# An antibody Fv against the toxin HicA

An arginine on a strand of HicA, a toxin from an Actinomycetes bacterium, offers a binder both a positive charge and a flat group to lean against. Beside it lie a loop rich in leucine and helices bearing aromatic and acidic side chains.

Target sequence: MKKIEKSLRNLRNNPENAQFAELLAVCVYFFGKPHRHGGSHIVFRTGLLEDPRIVIQARGKSAMGYQVRQLLMLIDKMERDSSHD

Starting Fv: VH: DVQLQESGPSLVKPSQTLSLTCSVTGDSITSGDWSWIRKFPGNRLEYMGYVGYDGDTFYNPSLKSRISITRDTSKNQYYLDLNSVTTEDTATYYCANLPLGYWGQGTLVTVSA VL: DIVLTQSPATLSVTPGNSVSLSCRASQSFFVILHWYQQKSHESPRLLIKYKRKRESGIPSRFSGSGSGTDFTLSINSVETEDFGMYFCQQLFQQLYTFGGGTKLEIK

This is the structural model for those sequences.
């Protein structure tokens, strides 16, 4: 729990320089083991209509920034509705 | 318009395998994940598992090795097999696509000697 | 194991009055929480997703709220068509978990 909260803070603070291992760990935490590995792509089922799958791919040891941002947007949706605040 | 319909026996004897079919119309079962859910006589709902768009499965750990969910994409059907049933498996069984909010009408299966 | 505890088990209300239904999760973080209605002899119907987002076609008298482990479905000015079962539902790591339900019945 504390480890995932720290990982989320790290991803939020600096999505463009995130480590792939950290992005992967957050995805595994929320969505369980991946259902598909196509080449360098790792796929997670979300169970959500609007965002049914999350796809991530390593760039060396780094995460791809736009994939980090996509994950964070989904997590924010899960925690908050679009009309909050 | 997507519709799901359960079919199968309404009475199964203890120790036998409960086998149900879900027929899907209006969409291909290769387009999503397709689930089984059951409702016990006390109105408690239990998620049983799914077969995915790619044929992968997920099963509720509470059902462990008793459950199998399979599909036949040429018939656009998916199936539930629940092994070694007891009277505690008496429930209304639903097939569903939960993200889309589509549920079958449900079929009552009674496990009785 | 994630457990959703709903209370009360039965709620009797006169039409026109407002009610709140409680759902408490055994785990305190990042919960995808939905609310379902199921009337007699019908399949469950999704009312609220993501804690507070009403589904299309759901009347504005239904609202969801809560955070952490404590979630509430509110029905302002209950109508006769609202009587039935209400379930909260969580999704975590592909496992859907349902609460035990609250029966809303006429007083």
């Amino acid at each position: 729990m504390k480890k995932i909260e720290k990982s989320l803070r790290n991803l939020r603070n600096n999505p463009e320089n995130a480590q792939f291992a950290e992005l992967l760990a957050v995805c595994v935490y929320f969505f369980g083991k991946p259902h598909r590995h196509g080449g360098s792509h790792i796929v997670f089922r979300t169970g959500l209509l609007e965002d049914p799958r999350i796809v991530i791919q390593a760039r060396g040891k780094s995460a791809m920034g736009y994939q980090v941002r996509q994950l964070l947007m989904l997590i924010d949706k899960m925690e908050r509705d679009s009309s909050h605040d | 318009d997507v519709q799901l319909q359960e079919s199968g026996p309404s009475l199964v004897k203890p120790s036998q395998t409960l086998s149900l079919t879900c027929s899907v119309t209006g969409d291909s079962i290769t387009s999503g994940d397709w689930s089984w859910i059951r409702k016990f006589p006390g109105n408690r709902l239990e998620y049983m598992g799914y077969v995915g768009y790619d044929g992968d499965t997920f099963y509720n750990p509470s059902l462990k090795s008793r459950i199998s969910i399979t599909r036949d994409t040429s018939k656009n059907q998916y199936y539930l097999d629940l092994n070694s049933v007891t009277t505690e498996d008496t429930a209304t069984y639903y097939c569903a696509n939960l993200p889309l909010g589509y549920w079958g009408q449900g079929t009552l299966v009674t496990v009785s000697a | 194991d994630i457990v959703l505890t709903q209370s009360p088990a039965t709620l009797s209300v006169t039409p026109g009055n407002s009610v709140s239904l409680s759902c408490r999760a055994s785990q305190s973080f990042f919960v995808i929480l939905h609310w379902y209605q199921q009337k007699s002899h019908e399949s469950p119907r999704l009312l609220i997703k993501y804690k507070r987002k009403r589904e299309s076609g759901i009347p504005s008298r239904f609202s969801g709220s809560g955070s952490g482990t404590d979630f509430t479905l509110s029905i302002n000015s209950v109508e006769t068509e609202d009587f039935g079962m209400y379930f909260c539902q969580q999704l975590f790591q592909q496992l859907y978990t349902f609460g035990g339900g609250t029966k809303l019945e006429i007083k």

All structures and outcomes here are expectations from structure prediction, and real binding may differ.

Numbering is sequential along each chain. Binder residues carry the label VH or VL; unlabelled residues belong to the target. Initially, VH D33 and VH D54 form salt bridges with that arginine, R45, while VL covers the region of F30, L48 and M78. Each candidate is made from the current lead, at first the starting Fv, and its mutations carry forward only if it takes the lead.

## 1. VH 32, VL 30 and 31

VH changes G to N at position 32, which has no stable contact. VL changes F to Y at position 30, lying against L8, F30, I75 and E79, and V to I at position 31, grazing M78. In the prediction, this candidate looks like a better binder than the starting Fv and becomes the lead.

VL Y30 keeps the ring contacts and adds hydrogen bonds to R12 and E79. Its hydroxyl plausibly suits this polar rim, since neither other new residue makes steady contact, though no mutation is tested alone.

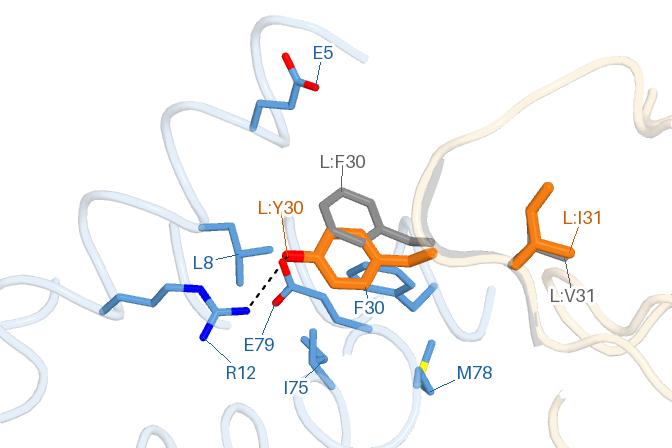
VL F to Y at position 30 and V to I at position 31 near R12, F30 and E79, with old side chains gray, new ones orange and target residues blue. In every panel, a dashed line is a polar contact in that particular model; some don't hold up in repeat predictions, and the text doesn't count them.

## 2. VH 99 and 101, VL 32 and 91

VH changes P to L at position 99, touching L49, and G to S at position 101, without lasting contact. VL changes I to Y at position 32, against L48 and M78, and L to N at position 91, against G47 and L48. The predicted effect is a probable improvement, and this becomes the lead.

VL Y32 retains the old contacts, extends over T46 and G47, and hydrogen bonds to the T46 backbone. VH L99 adds G47, while VL N91 only brushes it. Tyrosine seems well suited to a loop offering both nonpolar surface and exposed backbone, but the four mutations share the credit.

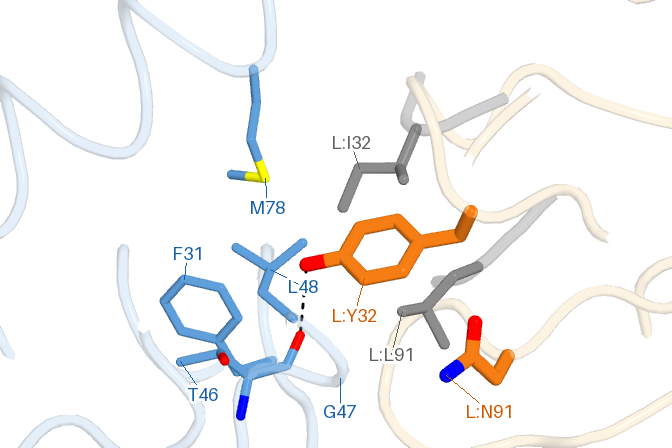
VL I to Y at position 32 and L to N at position 91 beside T46, G47, L48 and M78.

## 3. VH 99, VL 31 and 32

Three residues revert. VH changes L to P at position 99, touching G47 and L49. VL changes I to V at position 31, against L48, D81 and S82, and Y to I at position 32, bonded to the T46 backbone. Against the current lead, the candidate is predicted to bind far more weakly.

The T46 bond disappears, VL V31 merely grazes M78, and VH P99 touches only L49. The smaller side chains probably cover too little of the site.

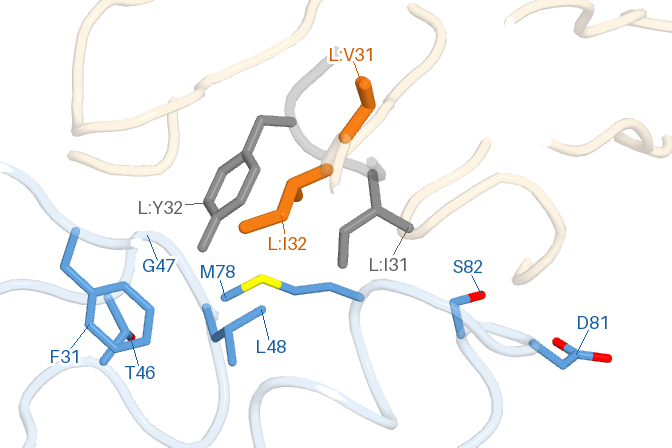
VL Y to I at position 32 and I to V at position 31 near T46, L48, M78 and D81.

## 4. VH 50 and 54, VL 32

VH changes Y to L at position 50, against R45, and D to L at position 54, hydrogen bonded to H35. VL changes Y to L at position 32, spanning T46 to L48 and M78. Computed affinity is much lower than the current lead's.

VH L50 still meets R45, but VH L54 loses the H35 bond, and VL L32 keeps only L48 and M78. Leucine can preserve nonpolar contact but has no side-chain group for hydrogen bonding, a likely cost here.

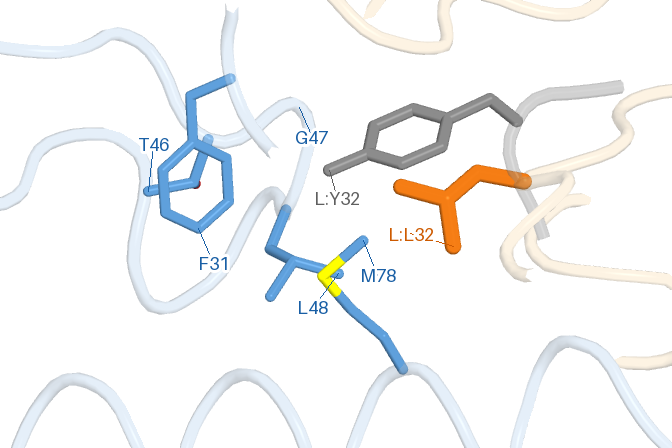
VL Y to L at position 32 beside T46, G47, L48 and M78.

## 5. VH 33, VL 91

VH changes D to G at position 33, salt bridged to R45, and VL changes N to W at position 91, lightly touching G47. Applied to the current lead, the pair is expected to disfavor binding strongly.

No reliable arrangement of the complex emerges. Losing the charge partner of R45, crowding the loop with tryptophan, or both could be responsible.

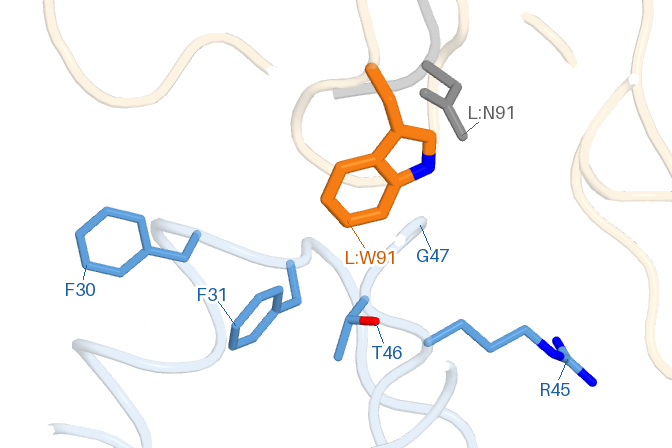
VL N to W at position 91 near R45, T46 and G47.

## 6. VH 54 and 99, VL 49 and 51

VH changes D to N at position 54, bonded to H35, and L to S at position 99, against G47 and L49. VL changes K to L at position 49, a framework site grazing L49, and K to Q at position 51, which bonds to the backbone of D81, S82 and H84 and pairs with D85. Modelled binding is worse than that of the current lead.

VH N54 bonds to R45 instead, VH S99 loses G47, and VL Q51 only skims S82. Neutral glutamine is probably a poor substitute for lysine beside the acidic tail, although the other mutations may contribute.

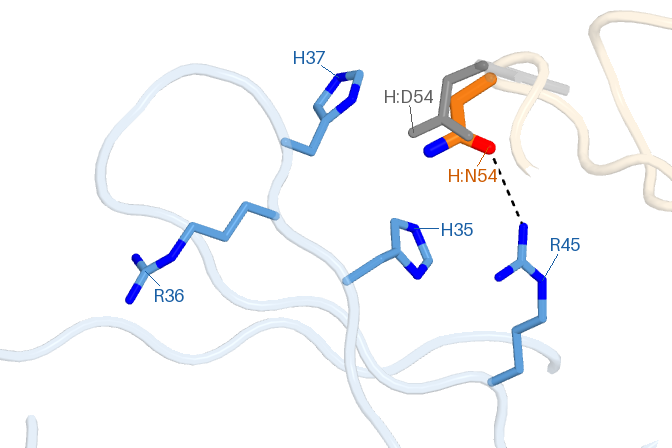
VH D to N at position 54 among H35, R36 and R45.

## 7. VL 31 and 50

VL changes I to L at position 31, against L48, D81 and S82, and Y to R at position 50, which covers G47 to L49 and bonds to their backbone. The modelled candidate looks like a far worse binder than the current lead.

VL R50 gains salt bridges with E50 and D81 but loses the backbone bonds and approaches the like charge of K77. VL L31 retains only slight contact with S82. The new ion pairs apparently cannot repay the lost fit.

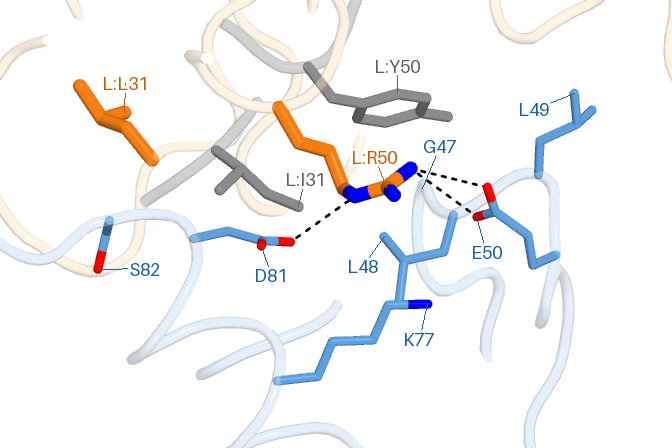
VL Y to R at position 50 and I to L at position 31 near L48, E50, K77 and D81.

## 8. VH 50 and 56

VH changes Y to M at position 50, against R45, and D to F at position 56, which touches H35 and pairs with R45. The prediction is a probable wash, and the current lead stays.

VH M50 still lies against R45 and VH F56 against H35, but the salt bridge is gone. That bridge may be dispensable while VH D33 remains, or the new nonpolar contacts may offset its loss.

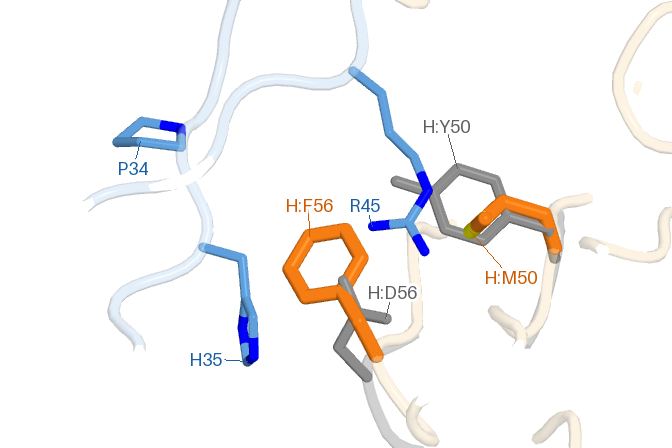
VH D to F at position 56 and Y to M at position 50 beside H35 and R45.

## 9. VL 29 and 94

VL changes F to V at position 29, now without steady contact, and Q to N at position 94, which touches R45 and bonds to its backbone. Against the current lead, the candidate is predicted to bind more tightly, and it takes over.

VL V29 makes no stable contact, and VL N94 only brushes F31 and R45. Nearby, however, VL N91 gains a bond to the G47 backbone, and VL Q93 pairs backbone to backbone with F30. The benefit may be indirect, with shorter side chains letting the loop settle.

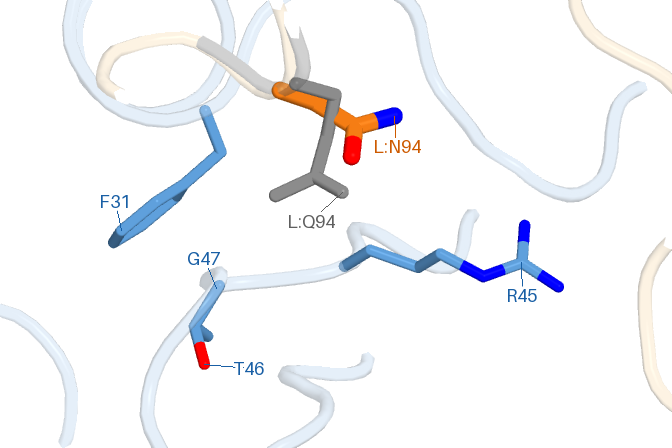
VL Q to N at position 94 near F31, R45 and G47.

## 10. VH 33, VL 30 and 52

VH changes D to S at position 33, paired with R45. VL changes Y to N at position 30, against F30, E79 and S82, and R to Q at position 52, paired with D85. Predicted affinity falls far below the current lead's.

The binder shifts on the target. Both salt bridges give way to hydrogen bonds, and VL N30 only grazes F30 and M78. Small neutral groups seem unable to replace the charges and ring together.

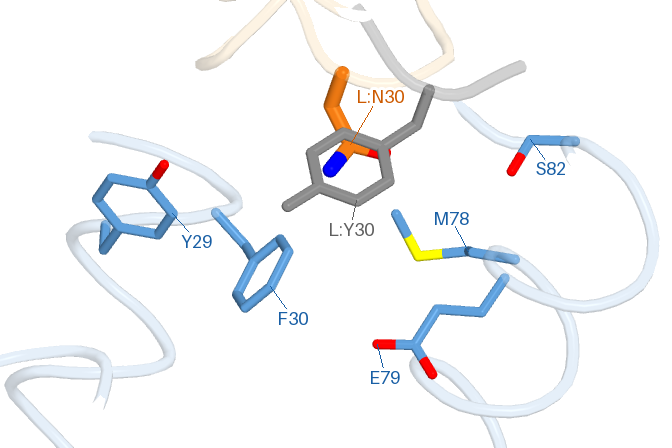
VL Y to N at position 30 near F30, M78 and E79.

## 11. VH 98, VL 30, 50 and 91

VH changes L to I at position 98, grazing R45. VL changes Y to E at position 30, against F30, E79 and S82; Y to R at position 50, bonded to the G47 and L49 backbone; and N to W at position 91, bonded to the G47 backbone. Applied to the current lead, these mutations heavily disfavor predicted binding.

The binder cannot be placed with confidence. VL R50 and VL W91 each appeared in an earlier poor candidate, and VL E30 could repel E79, but the causes cannot be separated.

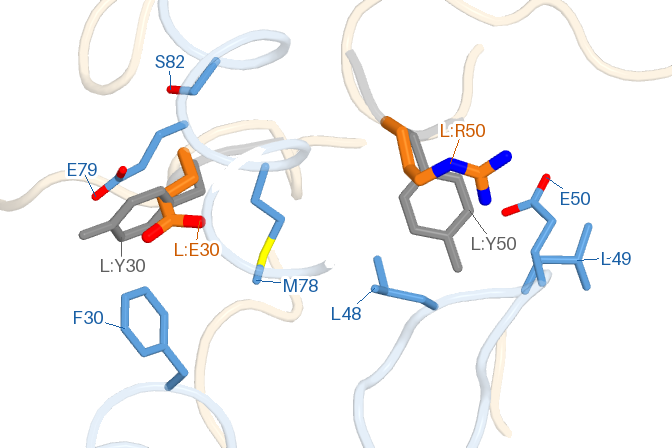
VL Y to R at position 50 and Y to E at position 30, laid onto the earlier design's pose near F30, L48 and E79.

## 12. VL 50 and 52

VL changes Y to F at position 50, bonded to the G47 and L49 backbone, and R to Y at position 52, paired with D85. Expected binding is worse than that of the current lead.

VL F50 still covers the loop but lacks the hydrogen-bonding hydroxyl. VL Y52 rests against D81 without a salt bridge, and the bonds gained in candidate 9 vanish. Ring contact alone appears insufficient.

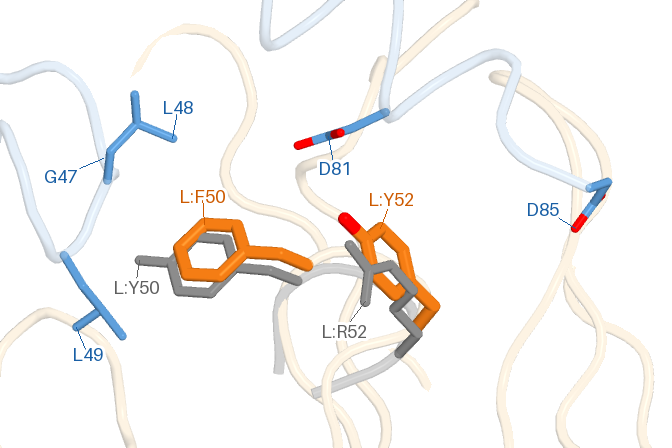
VL Y to F at position 50 and R to Y at position 52 near G47, L49, D81 and D85.

## 13. VH 54, VL 94

VH changes D to H at position 54, now bonded to H35 and paired with R36. VL changes N to E at position 94, brushing F31 and R45. This candidate looks, in the prediction, like a much worse binder than the current lead.

VH H54 trades both partners for contact with H37. VL E94 bonds to the K33 backbone, while VL Q93 loses its pairing with F30. The basic patch plausibly prefers aspartate, and the longer VL side chain may unsettle its loop.

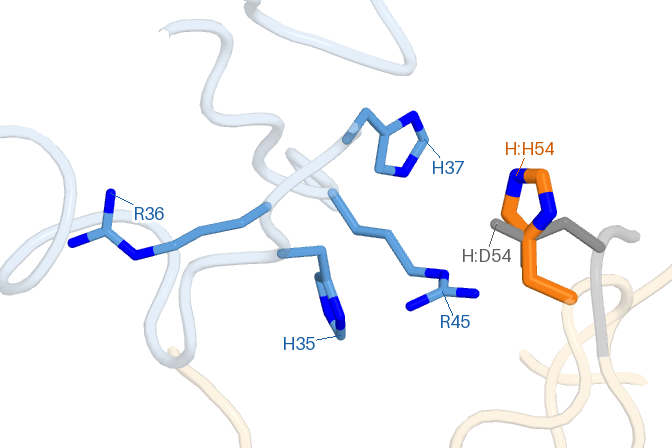
VH D to H at position 54 beside H35, R36 and H37.

## 14. VL 30, 31, 32 and 91

VL changes Y to K at position 30, against F30, E79 and S82; I to V at position 31, against M78, D81 and S82; Y to I at position 32, bonded to the T46 backbone; and N to F at position 91, bonded to the G47 backbone. The computed effect is a probable, large impairment.

The binder moves, VL K30 turns to Y29, and VL V31 keeps only M78. VL I32 and VL F91 touch the loop without bonding to it. New VH salt bridges to R45 and R53 apparently do not compensate.

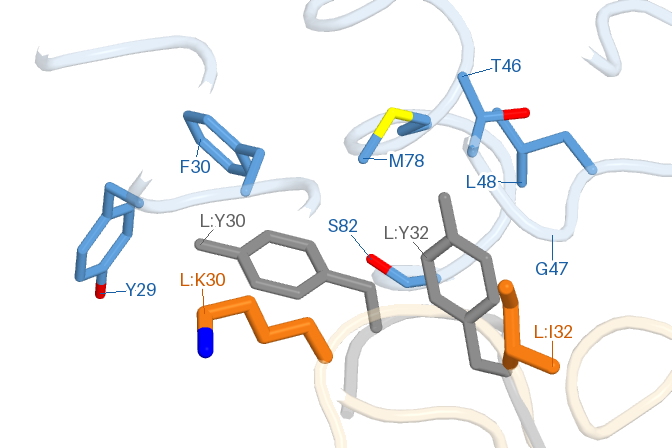
VL Y to I at position 32 and Y to K at position 30 near Y29, F30, T46 and L48.

## 15. VL 92 and 94

VL changes F to R at position 92, against F30, and N to V at position 94, lightly touching F31 and R45. Against the current lead, predicted binding is far weaker.

The complex has no dependable geometry. Replacing an aromatic partner of F30 with a charge is a plausible cause, though valine could also distort the binder's loop.

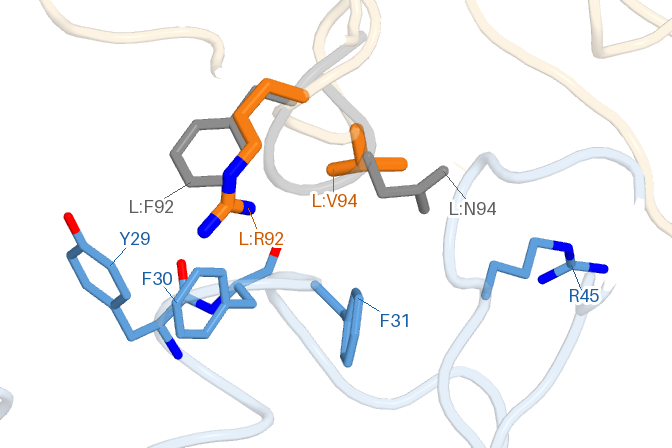
VL F to R at position 92 and N to V at position 94, laid onto the earlier design's pose near F30, F31 and R45.

## 16. VH 56, VL 30 and 92

VH changes D to T at position 56, engaging H35 and R45. VL changes Y to M at position 30 and F to S at position 92, both against F30. Modelled affinity is much lower than the current lead's.

Again the binder's placement is uncertain. Since candidate 8 tolerates losing VH D56, suspicion falls mainly on removing both rings from F30.

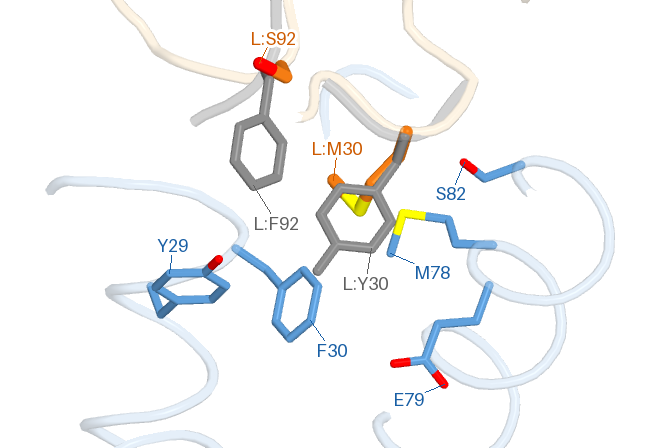
VL Y to M at position 30 and F to S at position 92, laid onto the earlier design's pose near F30, M78 and E79.

## What the target asks of a binder

Candidate 9, which also carries the mutations of candidates 1 and 2, is the best design. It is predicted to bind far better than the starting Fv, with a confidently modelled interface.

Its sequence: VH: DVQLQESGPSLVKPSQTLSLTCSVTGDSITSNDWSWIRKFPGNRLEYMGYVGYDGDTFYNPSLKSRISITRDTSKNQYYLDLNSVTTEDTATYYCANLLLSYWGQGTLVTVSA VL: DIVLTQSPATLSVTPGNSVSLSCRASQSVYIYLHWYQQKSHESPRLLIKYKRKRESGIPSRFSGSGSGTDFTLSINSVETEDFGMYFCQQNFQNLYTFGGGTKLEIK

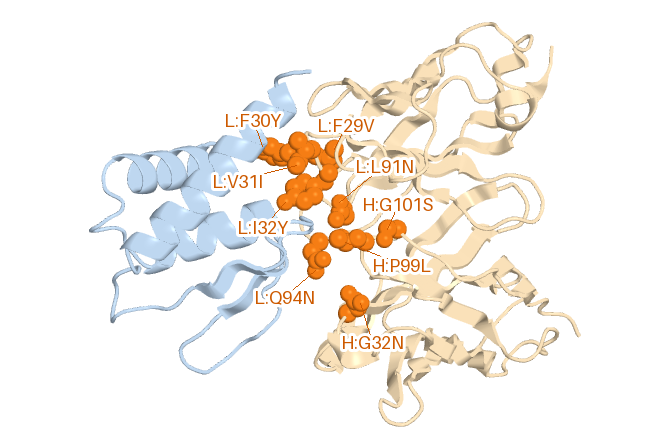
The whole final complex, with the target pale blue, the binder pale orange and side chains that differ from the start as orange spheres.

Because mutations come in groups, preferences at single positions remain inferences. The predictions favor tyrosines at VL 32 and VL 50, covering the loop from T46 to L49 and bonding to its backbone, supported by VL N91 and VH L99. They favor aromatic rings at VL 30 and VL 92 against F30, isoleucine at VL 31 against M78, D81 and S82, and a short asparagine at VL 94, which may help VL Q93 pair with the target's backbone.

The favored charges are aspartates at VH 33 and VH 54, facing R45 and R36, and VL K51 and VL R52, facing D85. VH 50 and VH 56 appear more tolerant. The predictions argue against bulky rings at VL 91, stripping the rings from around F30, neutralizing the favored charges, and trading backbone hydrogen bonds for new salt bridges or nonpolar contact alone.